The starting design was an 87-residue minibinder modelled against a Yersinia HicB family antitoxin, from a type II toxin-antitoxin system. Its first strand paired with a target strand, while its first helix lay against a neighbouring helical patch. All structures and binding outcomes described here came from computation, and none was measured.

Target sequence (possibly one domain of the protein): MLFSVGLEVHKNTNDMYNIIIPALYAGRTIRVSAIEIKENILTIIREFILLTIESKLNTPDFSIENIKDAGFLAYASYPEYVTYNTWFIIDIGLSSFKGKQQRVSIAIPDFLITRIDYAVQSNHSIYRDRSHFFSEAAQNELAKLVGDKTL

Starting binder: MSEKENILAPFNIPKIDPKTKKELNELFKEYLKAKLGIPFGDKVKLLAIDIKNKTVNADGFSDEQKEIIKEMLFQYALKGVTFELKE

Folding the sequences together gives this model.
């Protein structure tokens, strides 16, 4: 999938840059020298896109198929992005987010399983089944370890 | 909005009507997917666009891919949107 990524030099601080990914509603400020950003911008952008998508997979309304990129010409015209002079176009493969299901066995306290099953039953619009509940919980916990929502 | 000669609002392209922006965005996708071969070979590459200077940097693309990018930019120019490929 093609992503438009805006880059803005932070006016008040050398070696600071704002990065925006409009299709993901995500932005980040980074501190990096002009040399380091020139040499590492591809890696920085790619990692930011992948980590943002991984984090958003925990939200009920997020779908890989529904990501829309309006294009850099449209975004560069938006009032909120008018200060973003540089736009990168990057193709990111999203096939790695197509999970194969794997059966695993885990030991969980009986009282906790009972409470989980009750929560699934009571919230069936959110949780399809026990396995879905565990997948959502695991994704949320992983997001805490890797995600920094610095905006 | 800054009032300093629109330096912070580089809408030298902003007068492009919404229909033309949509057409150019679809043309851009066509060139990137159909003609450049997405993904850009077996490596992730960046196309870098400078709005103020109206330039495109395609460092790391082959000469053949750069010619395809030049063709795309020519189609942009036919619609009144000028960008030049940086050498």

Binder Leu47, Ile49 and Ile51 made backbone hydrogen bonds to target Ile89, Trp87 and Asn85, respectively. Binder Leu46 sat against a hydrophobic patch around target Leu42 and Phe88, and the first helix covered target Phe72 and Leu73. Each candidate was compared with the reference, the best design up to that point. Mutations always refer to the binder.

## Candidate 1

L47I and I49D changed the binder's pairing strand, where Leu47 bonded to target Ile89 and Ile49 packed against target Phe72, Trp87 and Ile89. The candidate came out far behind in the prediction, and could not be placed reliably on the target. Burying a charged aspartate among those hydrophobic side chains was probably costly.

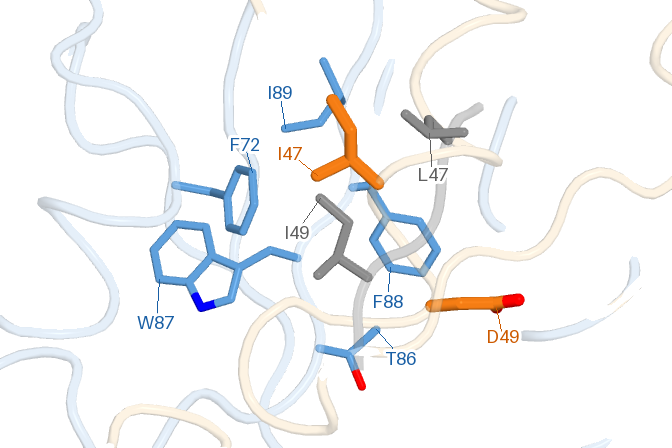
I49D and L47I overlaid on the reference pose near target Phe72, Trp87 and Ile89, with old side chains gray, new ones orange and target residues blue. Here and below, any dashes link polar atoms that lie close in one sampled model; some don't hold up in repeat predictions, and the text doesn't count them.

## Candidate 2

N25Q replaced a first-helix residue that hydrogen-bonded to the backbone of target Ala70, and K45L a loop residue that only grazed target Ile89 and Ile90. The prediction came out about level. Gln25 rested on target Gly71 without the hydrogen bond, and Leu45 stayed peripheral, suggesting little net gain from either.

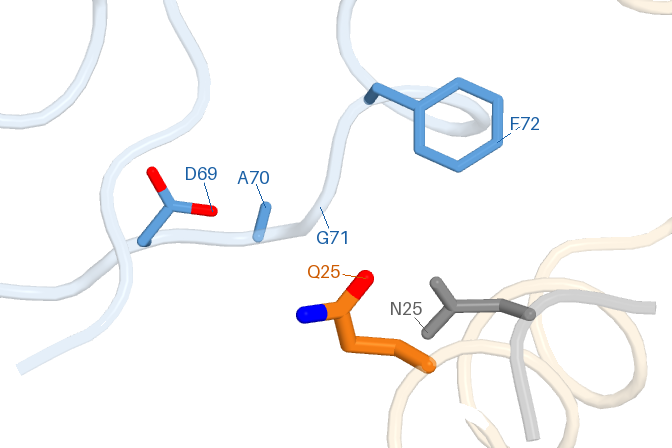
N25Q beside target Ala70 and Gly71.

## Candidate 3

L8Q and L46M altered two loop leucines. Leu8 brushed target Val82 and Thr83, while Leu46 packed on target Ile41, Leu42, Phe88 and Ile90. This pair came out ahead in the prediction and became the reference. Gln8 had no persistent contact, but Met46 kept the old partners and added target Ile45. Flexible methionine may have filled the patch better, though the mutations were not tested separately.

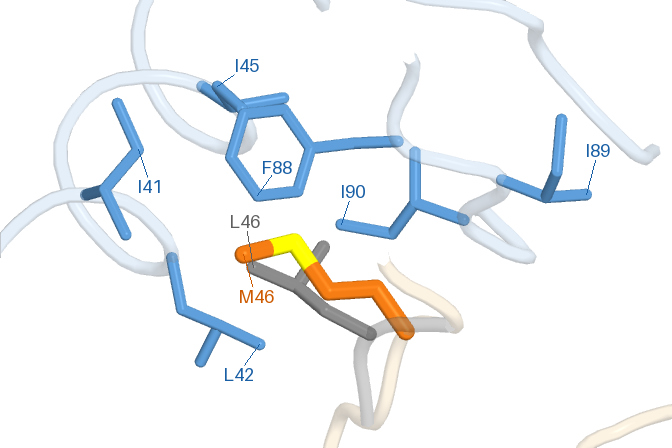
L46M among target Ile41, Leu42, Ile45, Phe88 and Ile90.

## Candidate 4

N25H revisited the helix residue bonded to target Ala70, and K43G removed a loop lysine with no lasting target contact. The prediction put the candidate ahead, and both mutations were carried forward. His25 hydrogen-bonded to the backbone of target Asp69 and packed on Ala70 and Gly71. Gly43 formed a backbone bond with target Asp91, perhaps because glycine let the loop bend to extend the pairing. Either could have contributed.

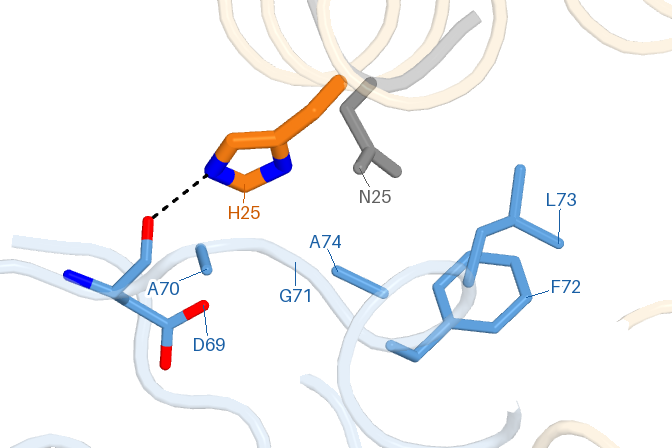
N25H next to target Asp69, Ala70 and Gly71.

## Candidate 5

H25Y and M46Q replaced the histidine lying on target residues 69–71 and the methionine in the hydrophobic patch. The candidate came out behind in the prediction. Tyr25 still bonded to target Asp69 and also reached Phe72, but Gln46 lost target Ile41 and Ile45. A polar amide was plausibly a poor match for that oily surface.

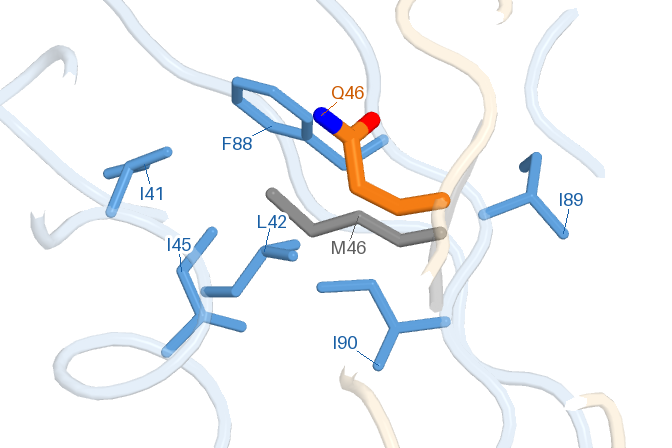
M46Q near target Leu42, Phe88 and Ile90.

## Candidate 6

L24I changed a helix contact with target Leu73, and A48L enlarged a strand residue resting on target Phe88. In the prediction, the pair fell behind. Ile24 kept its contact and Leu48 added target Thr86, but binder Met46 lost target Ile45 and Ile90. The longer side chain at 48 may have disturbed the nearby packing.

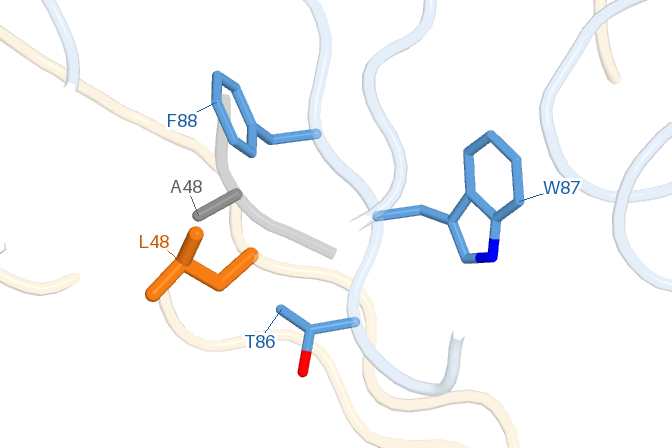
A48L beside target Thr86 and Phe88.

## Candidate 7

F40G removed a loop ring that packed on target Leu2 and Asp91, while V81I lengthened a contact with target Leu73. The predicted result was behind the reference. Gly40 hardly reached the target, and although Ile81 stayed on Leu73, binder Phe83 left it. Losing the ring's buried surface was a likely cost.

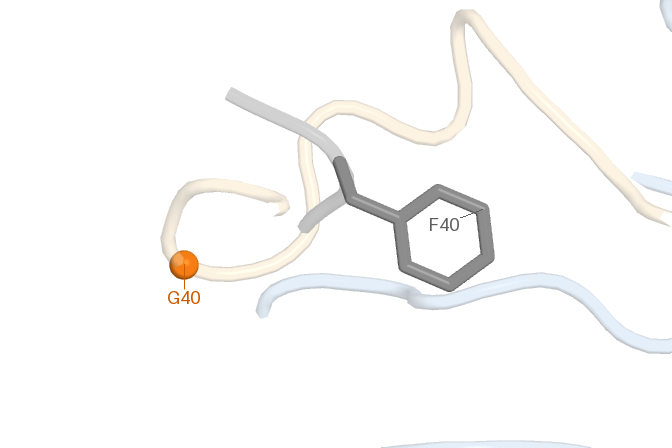
F40G, with the reference binder overlaid on the candidate's pose.

## Candidate 8

F28Y added a hydroxyl to a helix residue touching target Leu2, Phe72 and Ile89. I51L reshaped a side chain lying on target Ala76, Asn85 and Trp87. Together they came out behind in the prediction. Tyr28 added target Gly71, Leu51 traded Ala76 for Phe72, and binder Lys21 and Val81 lost target Leu73. The altered shapes may have unsettled packing around that leucine.

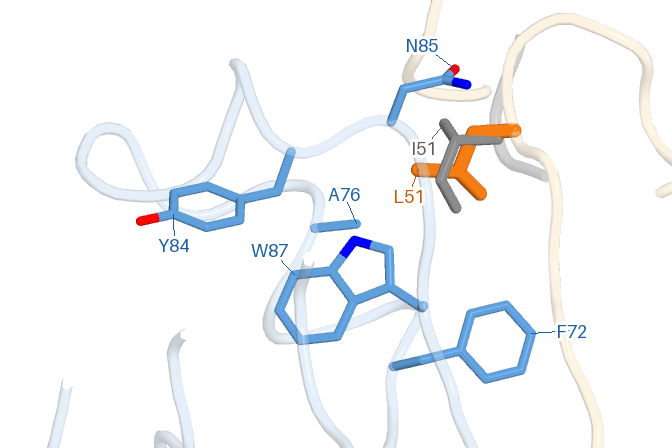
I51L near target Phe72, Ala76, Asn85 and Trp87.

## Candidate 9

H25F and I51F put phenylalanines in place of the histidine bonded to target Asp69 and the isoleucine against target Trp87. The prediction left this candidate far behind. Both rings reached target Phe72, but Phe25 could not keep the hydrogen bond, and binder Asp50 and Lys52 lost theirs to target Asn85. Extra bulk at 51 may have pried up that end of the strand.

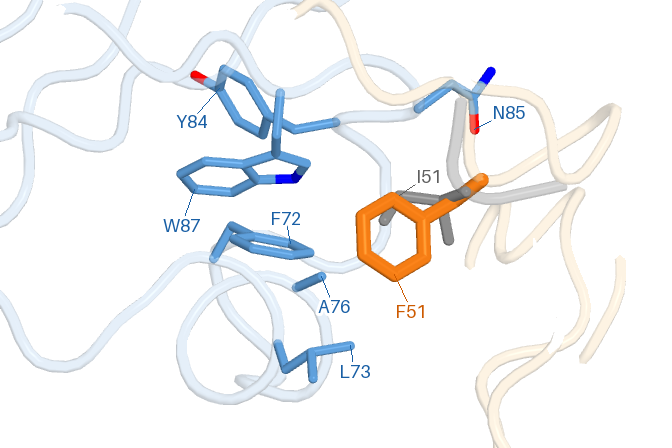
I51F among target Phe72, Leu73, Ala76 and Trp87.

## Candidate 10

I13T shrank a loop residue that packed on target Leu73 and Ala76 and bonded through its backbone to Ser77. L32F enlarged a helix contact with target Leu2. The candidate came out roughly even in the prediction. Thr13 kept only Ala76, and Phe32 stayed on Leu2. Threonine's branched shape may have partly stood in for isoleucine.

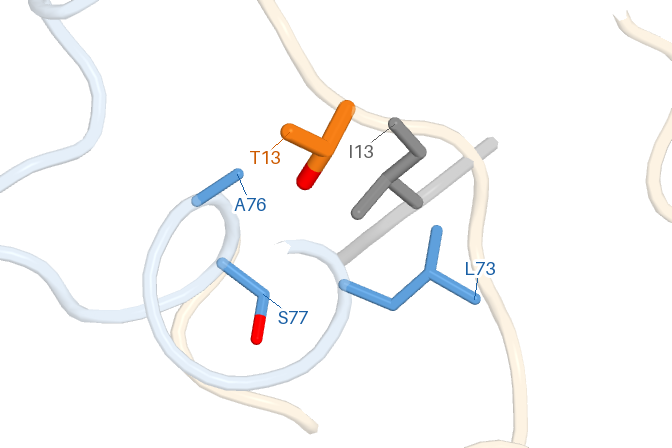
I13T near target Leu73, Ala76 and Ser77.

## Candidate 11

H25M replaced the histidine bonded to target Asp69, and L47W the strand leucine paired with and packed on target Ile89. This combination came out far behind in the prediction. Trp47 kept its contacts, but Met25 lost the hydrogen bond and shifted to target Gly71, Phe72 and Leu73. Binder Phe28 lost Phe72, and Val81 and Phe83 lost Leu73, suggesting that one or both mutations displaced neighbours.

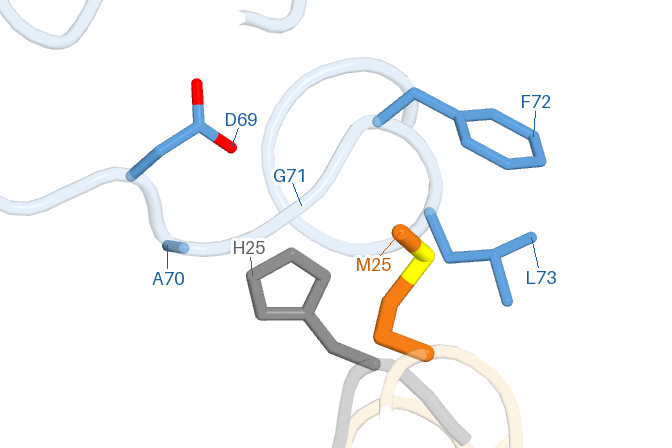
H25M beside target Gly71, Phe72 and Leu73.

## Candidate 12

A48L returned to the alanine on target Phe88, this time with K52L, at a loop lysine that touched target Asn85 and bonded to it through the backbone. The prediction placed the pair far behind, with no dependable binding mode. There were no contacts to explain this, though leucine at 48 had now appeared in both candidates 6 and 12, each of which trailed.

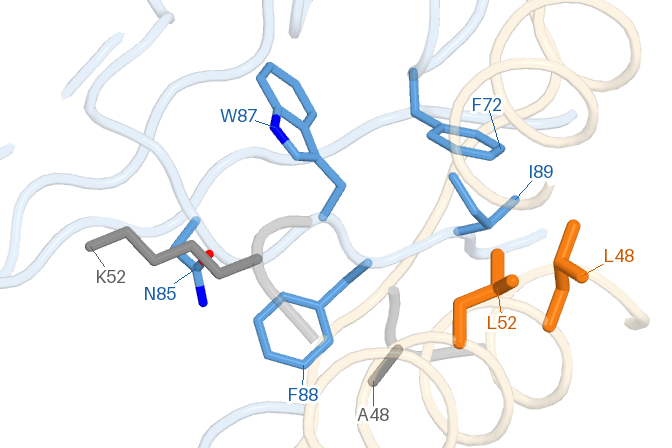
A48L and K52L overlaid on the reference pose near target Asn85 and Phe88.

## Candidate 13

L24F and F83Y enlarged two residues covering target Leu73, with Phe83 also touching target Phe72. They finished far behind in the prediction. Phe24 had no stable target contact, and Tyr83 kept only Phe72. The larger groups probably fitted poorly around Leu73, which both had left.

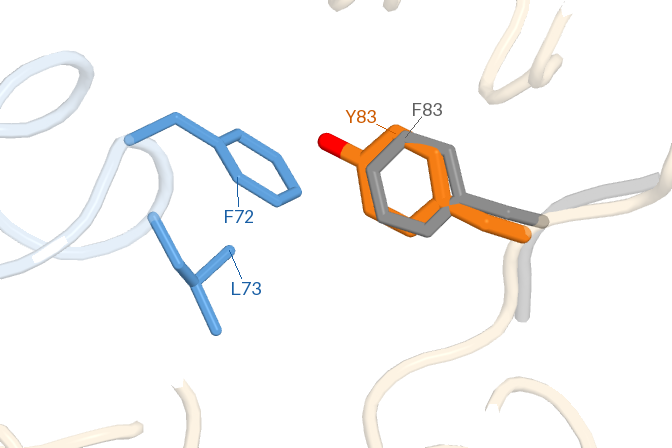
F83Y near target Phe72 and Leu73.

## Candidate 14

P14S changed a loop proline resting on target Ser77, and G41H a loop glycine that skimmed target Asp91. The prediction was essentially unchanged. Ser14 only brushed Ser77 and His41 made no regular contact, so these edge positions seemed to contribute little.

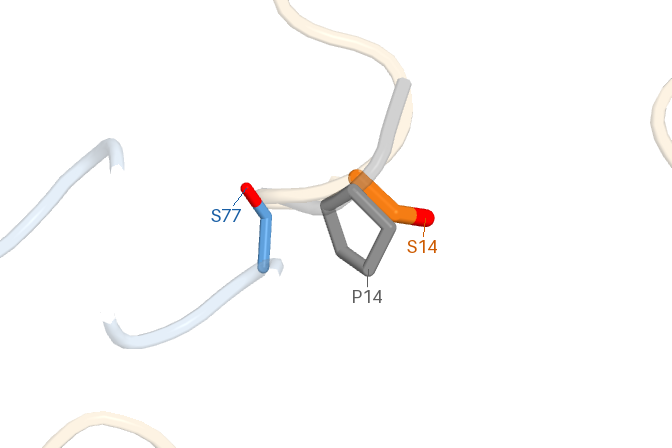
P14S by target Ser77, with the reference binder overlaid on the candidate's pose.

## Candidate 15

L47I and A48V changed adjacent strand residues lying on target Ile89 and Phe88, respectively. The candidate came out on a par with the reference in the prediction. Ile47 kept the backbone bond but lost the packing, and Val48 stayed on Phe88. Both residues suit strands, and their tolerance here pointed to I49D as the main problem in candidate 1.

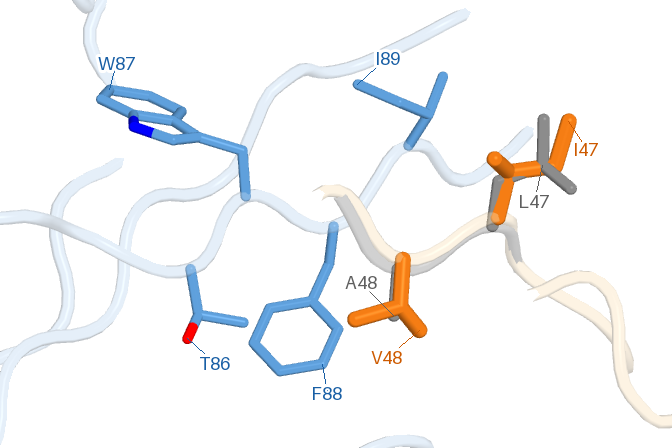
L47I and A48V along target Phe88 and Ile89.

## Candidate 16

F28Q replaced the helix ring on target Leu2, Phe72 and Ile89, and K45Q a loop lysine at the fringe of target Leu42 and Ile90. The pair came out ahead in the prediction and became the reference. Gln28 kept only Ile89, and Gln45 remained marginal. However, binder Leu32 gained target Ile89, and binder Lys33 formed a salt bridge with target Asp91. Removing the ring may have let the helix settle differently, although neither mutation was tested alone.

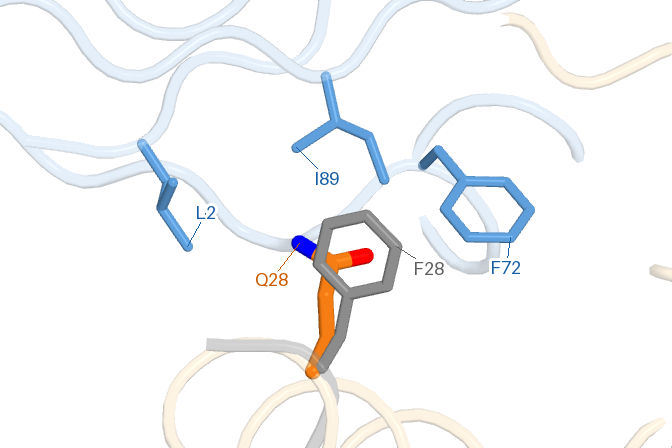
F28Q near target Leu2, Phe72 and Ile89, with the previous reference overlaid on the candidate's pose.

## Candidate 17

I49F enlarged the strand residue against target Phe72, Trp87 and Ile89, while Y76I removed a second-helix ring from target Phe72. In the prediction, the candidate dropped far behind. Phe49 kept its backbone bond to Trp87 but stopped packing on it, Ile76 lost steady contact, and binder Gly43 lost its bond to target Asp91. The hydrophobic cluster apparently depended on shape as well as chemistry.

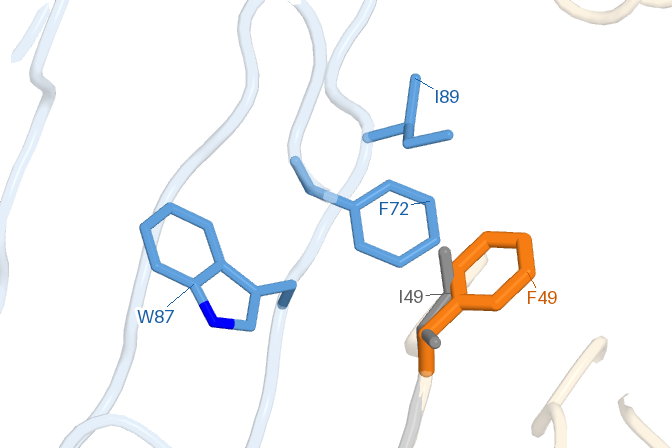
I49F among target Phe72, Trp87 and Ile89.

## Candidate 18

I13N made the loop contact with target Leu73 and Ala76 polar, and K29E reversed the charge of a helix residue touching target Leu2. The outcome was far behind in the prediction. Glu29 still touched Leu2, but Asn13 lost even the Ala76 contact that threonine had kept. Asparagine may have lacked enough nonpolar surface, and the charge reversal could also have mattered.

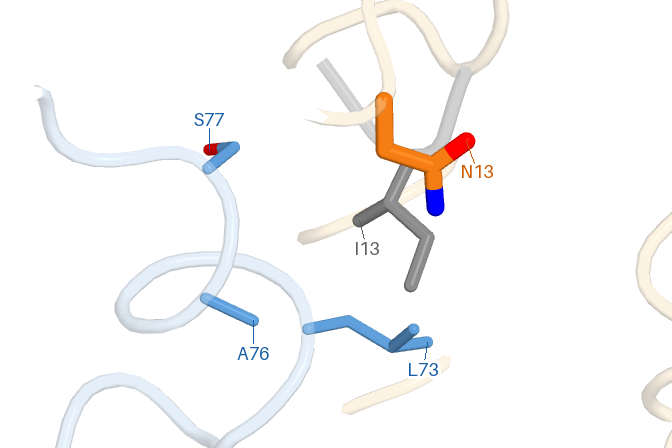
I13N near target Leu73, Ala76 and Ser77.

## Candidate 19

K21Y replaced a helix lysine that packed on target Leu73 and hydrogen-bonded to Ser77. L47R put a charge on the strand residue paired with target Ile89. The candidate came out far behind in the prediction, and its position on the target was uncertain. Losing lysine's dual role or adding charge beside the hydrophobic strand could have been responsible, but no contacts were available to decide.

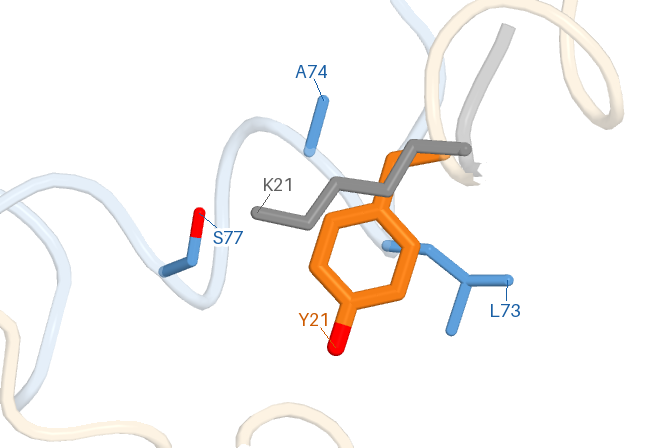
K21Y overlaid on the reference pose near target Leu73, Ala74 and Ser77.

## The resulting design

Candidate 16 was the best overall, carrying L8Q, N25H, F28Q, K43G, K45Q and L46M. It came out far ahead of the starting design in the prediction, with a confidently modelled interface.

Final binder: MSEKENIQAPFNIPKIDPKTKKELHELQKEYLKAKLGIPFGDGVQMLAIDIKNKTVNADGFSDEQKEIIKEMLFQYALKGVTFELKE

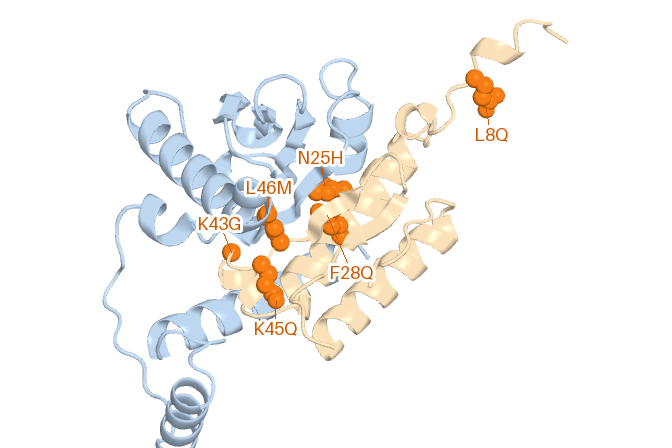
The final complex, with the target pale blue, the binder pale orange and side chains that differ from the start as orange spheres.

The predictions favored backbone pairing along target Asn85, Trp87, Ile89 and Asp91, supplied by binder Ile51, Ile49, Leu47 and Gly43. On the binder, they preferred isoleucine at 49 and 51, leucine or isoleucine at 47, alanine or valine at 48, and methionine at 46 for the patch around target Ile45 and Phe88.

Around target Phe72 and Leu73, the favored binder kept Ile13, Lys21, Leu24, Tyr76 and Phe83. It also had compact, hydrogen-bonding histidine at 25 for target Asp69, glutamine at 28 and a ring at 40 over target Leu2. Salt bridges joined binder Lys33 to target Asp91 and binder Asp42 to target Arg128.

Because mutations came in pairs, individual preferences remained inferences. The predictions argued against charge at binder positions 47 and 49, leucine at 48, glutamine at 46, asparagine at 13, and larger rings at 24, 25, 47, 49 or 51.